User: The target is a putative XRE family transcriptional regulator from Myxococcota, possibly a single domain of it: MPSYPLVVGAIMTAIPETIDARASTATAVARMSELDIRHLPVMAGDELVGILSQRDLERARAFLDSAPGVVGPNVGDLCTRTLLTVELDAPLDAVATQMADHKLGSALVLDEGELVGIVTNVDMYRCLADLVVQLQASQS

The starting antibody Fv, numbered sequentially along each chain, is: VH: QVQLQESGPGLVKPSETLSLTCAVSGHILRPYKYYGWIRQPPGRGLEWIGSILGPRITYTNPSLKSRATISVDTSKNQFSLKLNSVTAADTAVYYCARDRASRRFFEYWGQGTLVTVSS VL: DIQLTQSPSFLSASVGDRVTIICRASQGIDFKLAWYQQKPGKAPKLLIYAADTLASGVPSRFSGSGSGTEFTLTISSLQPEDFATYYCQQSYLNTYTFGQGTKVEIK

None of these binders has been made or tested, so every structure and binding effect here is a prediction.

VL Lys32 hydrogen-bonds to target Thr18 and lies near target Arg31. Describe the change in predicted affinity resulting from VL K32R.

Expert: Predicted affinity falls. Arginine keeps the Thr18 bonds and the like-charge approach to Arg31, but VH Ala101 loses its contacts with target Ile15 and Glu114. The bulkier side chain may shift the fit. The starting design remains the reference.

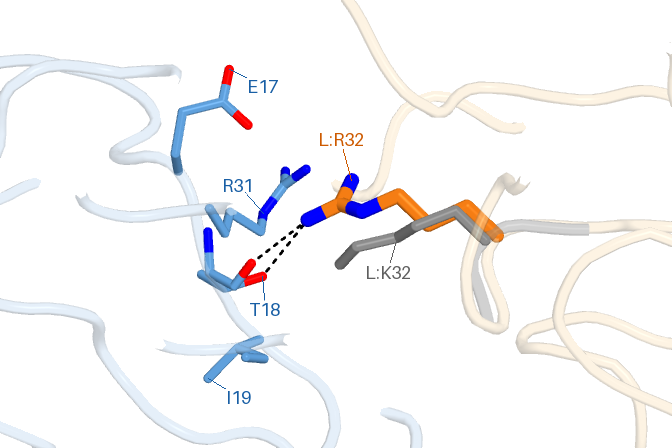
VL K32R beside target Glu17, Thr18, Ile19 and Arg31, with the old side chain gray, the new one orange and target residues blue. These views use one predicted model apiece and draw its polar contacts as dashes; the description keeps to bonds found in a majority of the models.

User: VH Tyr32 rests against target Met12, Ala14, Leu88 and Val116, and VL Phe31 against target Asp20 and Arg22. Is binding predicted to be better or worse after VH Y32A with VL F31Q?

Expert: Far worse, and the variant cannot be placed on the target with confidence. Removing both rings probably costs much buried surface, though the share of each is unknown. Neither edit is kept.

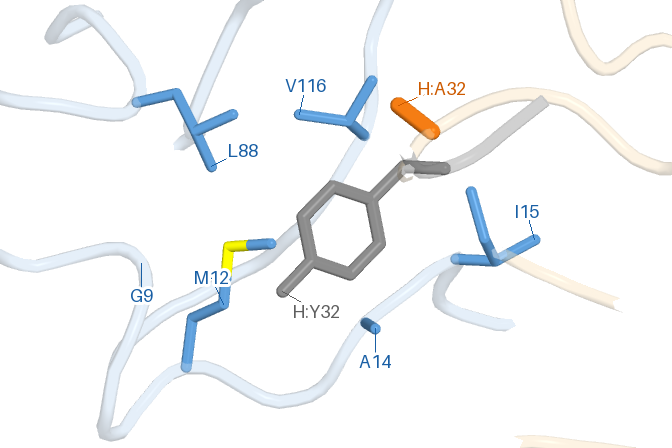
VH Y32A, overlaid on the reference pose, with target Gly9, Met12, Ala14, Ile15, Leu88 and Val116.

User: VL Gln27, in CDR-L1, makes no lasting contact with the target. What happens to predicted affinity when VL Q27N is introduced?

Expert: It holds steady. Asparagine also stays clear of the target, so shortening the amide probably matters little. The reference stands.

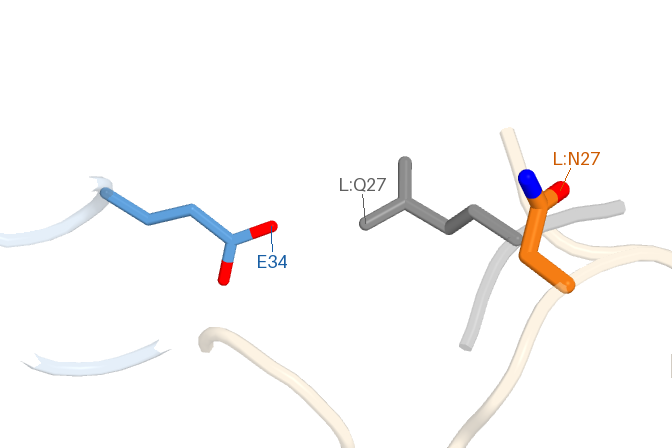
VL Q27N with target Glu34.

User: VH Arg104 hydrogen-bonds to the target's Ile15 backbone and forms a salt bridge with its Glu17, while VL Leu93 touches target Leu35. Does VH R104Y with VL L93R weaken predicted binding?

Expert: No, it looks about the same. The tyrosine only grazes Ile15, and VH Arg103 loses its salt bridge to target Asp46, but VL Arg93 gains one to target Glu34. Gains and losses may cancel. The reference is unchanged.

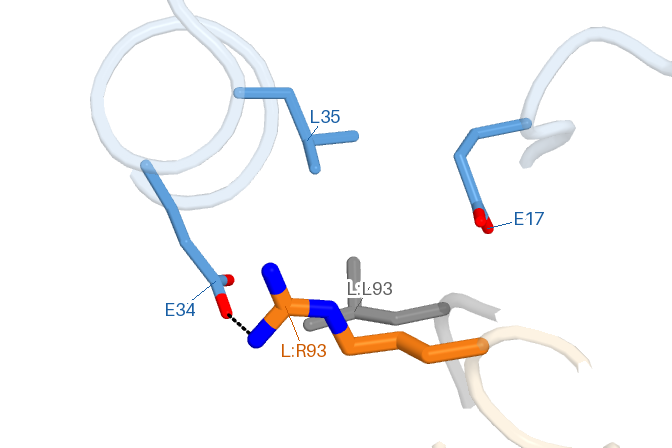
VL L93R with target Glu17, Glu34 and Leu35.

User: VL Thr53 brushes target Gly45, while VL Tyr92 leans on target Arg31 and hydrogen-bonds to target Glu34. Describe the predicted effect of VL T53Y with VL Y92D.

Expert: Predicted affinity rises, and this variant becomes the reference. VL Tyr53 covers target Ala44 and Gly45 and hydrogen-bonds to the Gly45 backbone. VL Asp92 forms a salt bridge with Arg31, despite lying near the target's acidic Glu17, and CDR-H3 contacts rearrange. A ring suits a loop of small residues and an acid suits arginine, so either edit could be responsible.

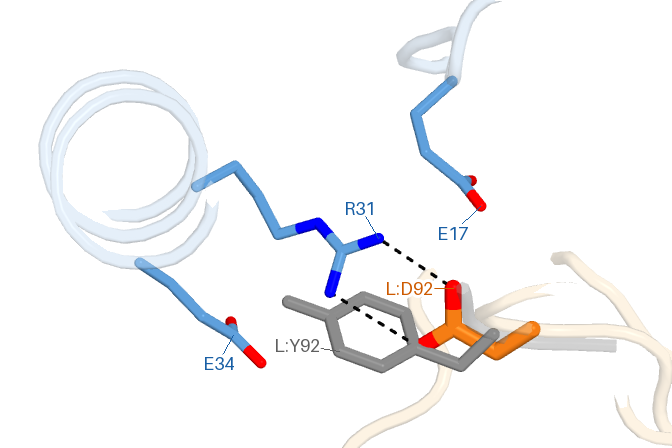
VL Y92D with target Glu17, Arg31 and Glu34.

User: VL Phe31 lies against target Asp20 and Arg22. Would the binder be expected to bind better or worse after VL F31H?

Expert: Neither, it should be similar. Histidine touches the same residues, suggesting that a more polar flat ring serves equally well. The reference keeps phenylalanine.

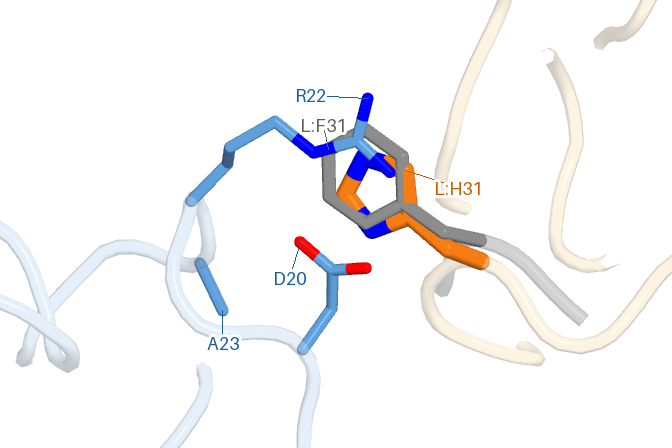
VL F31H with target Asp20, Arg22 and Ala23.

User: VH Pro31 just reaches target Leu88, and VL Asp92 pairs with target Arg31. What happens to predicted affinity with VH P31I and VL D92S?

Expert: It falls, so both edits are dropped. The isoleucine finds no stable contact, and the serine offers Arg31 only a hydrogen bond. VH Tyr32 also loses target Ala14, and VH Ser102 a hydrogen bond to target Glu114. The missing charge pair, a CDR-H1 loosened without its proline, or both could explain it.

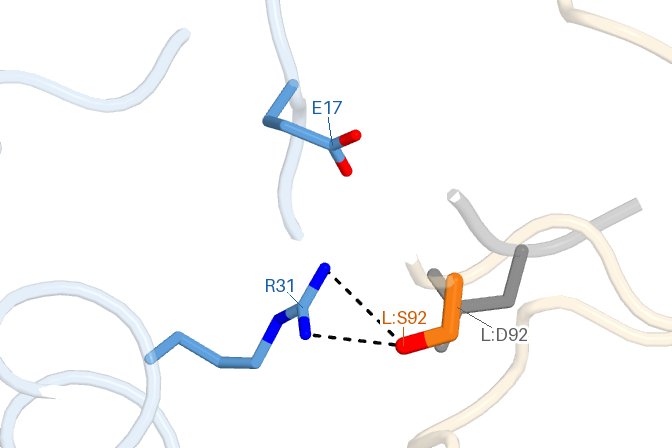
VL D92S with target Glu17 and Arg31.

User: VH Lys33 forms a salt bridge with target Glu114. VL Lys32 now forms one with target Glu17, while bonding to the target's Thr18 backbone near Arg31. Does VH K33R with VL K32R weaken predicted binding?

Expert: No, it strengthens it, and both edits enter the reference. VH Arg33 lies along Glu114 and target Asp111, engaging the latter through a salt bridge and a backbone hydrogen bond. VL Arg32 keeps the Thr18 bond but loses Glu17. Since VL K32R alone was unfavorable, VH Arg33 is the likelier contributor, but the background has changed and the credit is uncertain.

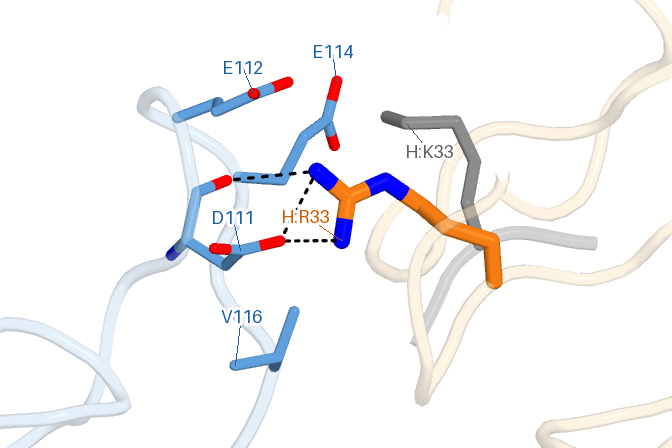
VH K33R with target Asp111, Glu112, Glu114 and Val116.

User: VH Leu53, in CDR-H2, sits against target Ile15. Describe the change in predicted affinity resulting from VH L53A.

Expert: Predicted affinity rises, making this the new reference. Alanine only skims Ile15, so the contacts do not explain the gain. Leucine may have crowded the site.

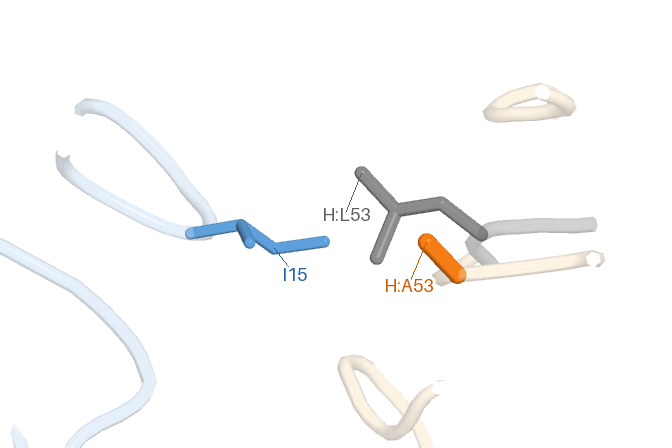
VH L53A with target Ile15.

User: VH Arg30 forms salt bridges with target Asp111 and Glu112, and VL Phe31 meets target Asp20 and Arg22. Is predicted binding better or worse after VH R30L with VL F31G?

Expert: Far worse, with no reliable binding arrangement emerging. Leucine cannot pair with the acids and glycine has no ring to offer, so either loss could be to blame. The reference stays.

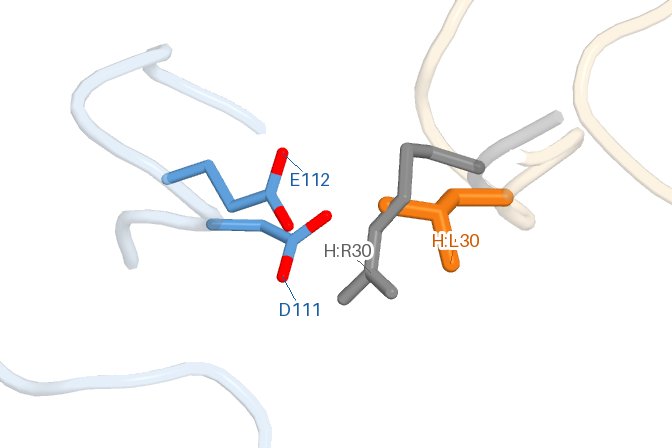
VH R30L, overlaid on the reference pose, with target Asp111 and Glu112.

User: VH Tyr34 touches target Ile15, and VL Phe31 touches target Asp20 and Arg22. What happens to predicted affinity when VH Y34K and VL F31H are introduced?

Expert: It holds steady, and neither edit is kept. Both new residues preserve those contacts, though VH Tyr32 loses touch with Ile15. Lysine's carbon chain can probably stand in for the ring.

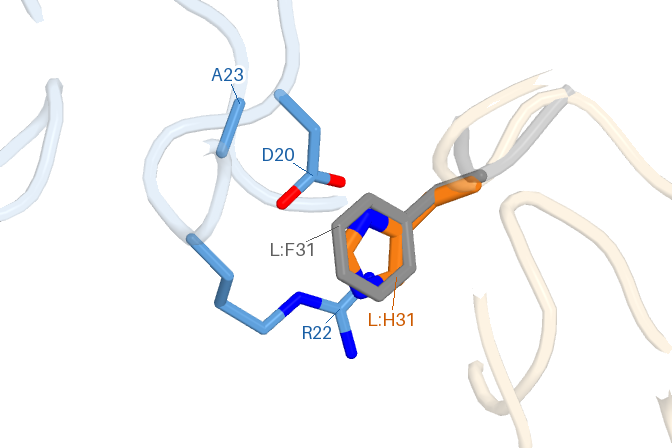
VL F31H with target Asp20, Arg22 and Ala23.

User: VH Arg104 engages target Glu17 and the Ile15 backbone, while VL Phe31 covers target Asp20 and Arg22. Does VH R104H with VL F31K weaken predicted binding?

Expert: Yes, greatly, and the modelled complex is too uncertain to read contacts from. An earlier variant tolerated losing VH Arg104, albeit with a second edit, so suspicion leans toward the lysine, which lacks a ring and could repel Arg22. The pair cannot settle this, and the reference stands.

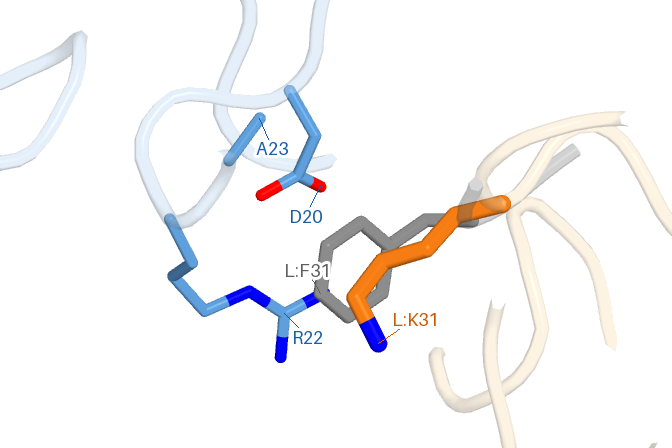
VL F31K with target Asp20, Arg22 and Ala23.

User: VH Tyr34 contacts target Ile15, and VH Arg103 forms a salt bridge with target Asp46. Describe the predicted effect of VH Y34V with VH R103T.

Expert: Predicted affinity holds steady. Valine loses Ile15, and threonine touches Asp46 without a charge pair. Meanwhile VH Arg33 and VH Arg98 gain salt bridges to target Glu114, and VH Arg104 settles against Ile15, which may compensate. The reference is unchanged.

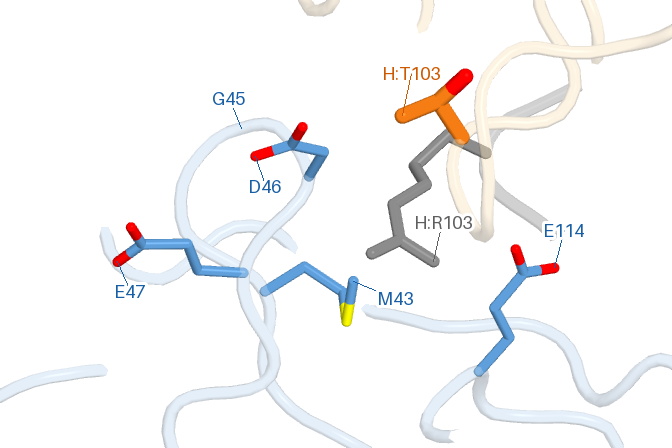
VH R103T with target Met43, Gly45, Asp46, Glu47 and Glu114.

User: VH Arg33 engages target Asp111 and Glu114, and VH Tyr34 meets target Ile15. Should the binder bind better or worse after VH R33L with VH Y34F?

Expert: Neither, the prediction is similar. Leucine lies against Glu114 but gives up Asp111, while phenylalanine keeps Ile15. Apparently neither the arginine's charge nor the tyrosine's hydroxyl is essential in this combination. The edits are not carried forward.

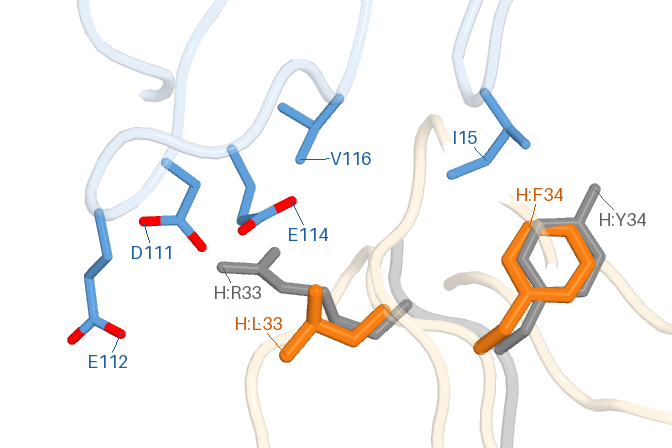
VH R33L and VH Y34F with target Ile15, Asp111, Glu112, Glu114 and Val116.

User: VH Tyr32 nestles among target Met12, Ala14, Ile15, Leu88 and Val116, and VH Arg103 pairs with target Asp46. What happens to predicted affinity with VH Y32R and VH R103F?

Expert: It falls sharply, and the reference stays. VH Arg32 hydrogen-bonds to the target's Gly9 backbone and retains Met12 and Ala14, but loses the rest of the patch. VH Phe103 touches target Met43 and Asp46. Putting a charge on a hydrophobic surface is the likelier fault, since threonine was tolerated at VH 103, though the phenylalanine may contribute.

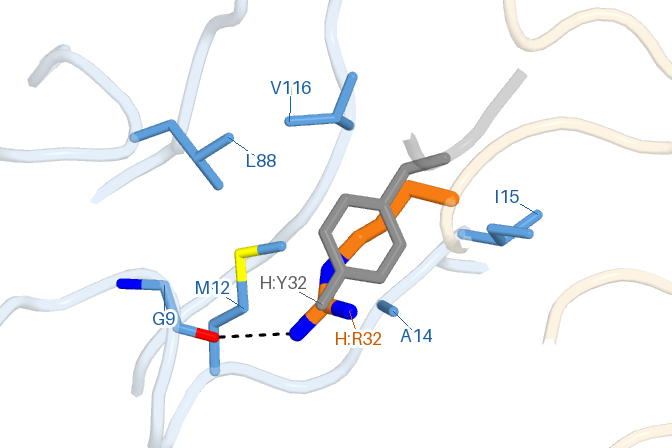
VH Y32R with target Gly9, Met12, Ala14, Ile15, Leu88 and Val116.

User: VH Arg103 rests on target Asp46 and forms a salt bridge with it. Does VH R103S alone weaken predicted binding?

Expert: No, it looks unaffected. Serine makes no lasting contact, while VH Arg33 and VH Arg98 again pair with target Glu114. The Asp46 bridge seems dispensable, perhaps because these replace it. The reference keeps arginine.

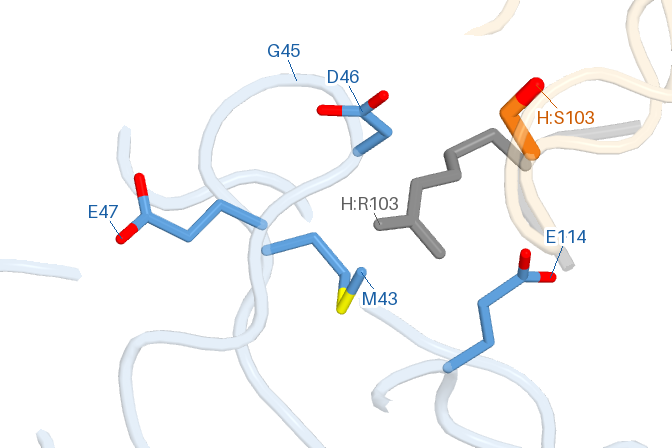
VH R103S with target Met43, Gly45, Asp46, Glu47 and Glu114.

User: Which design is best overall?

Expert: The reference carrying VH K33R and L53A with VL K32R, T53Y and Y92D. It is predicted to bind far better than the start, with a confidently modelled interface: VH: QVQLQESGPGLVKPSETLSLTCAVSGHILRPYRYYGWIRQPPGRGLEWIGSIAGPRITYTNPSLKSRATISVDTSKNQFSLKLNSVTAADTAVYYCARDRASRRFFEYWGQGTLVTVSS VL: DIQLTQSPSFLSASVGDRVTIICRASQGIDFRLAWYQQKPGKAPKLLIYAADYLASGVPSRFSGSGSGTEFTLTISSLQPEDFATYYCQQSDLNTYTFGQGTKVEIK

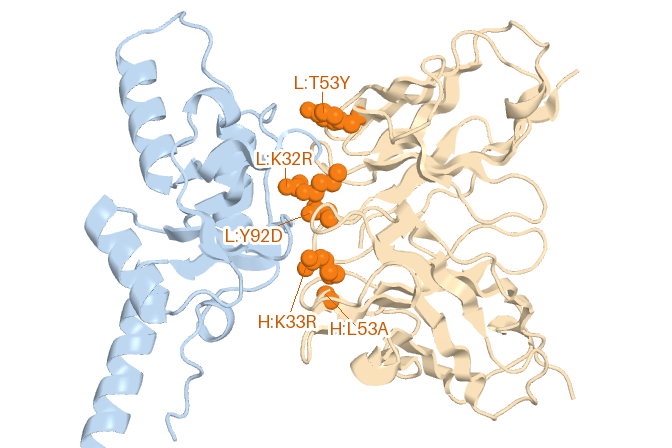
The final complex, with the target pale blue, the binder pale orange and side chains that differ from the start as orange spheres.

User: What does this target want from a binder?

Expert: The predictions favor an aromatic residue at VH 32, on the hydrophobic patch of target Met12, Ala14, Ile15, Leu88 and Val116, and a ring at VL 31, phenylalanine or histidine, against target Asp20 and Arg22. Every large predicted loss removed one of these rings, though always alongside another edit.

Around them, the predictions favor arginines at VH 30 and VH 33 facing the target's acidic Asp111, Glu112 and Glu114, although leucine is tolerated at VH 33. They also favor aspartate at VL 92 for target Arg31 together with tyrosine at VL 53 over target Ala44 and Gly45. Alanine at VH 53, beside target Ile15, is the only gain traced to a single edit. VH 34 and VH 103 accept varied side chains.

The predictions argue against small or charged replacements for the rings at VH 32 and VL 31, and against assuming that more contact means tighter binding.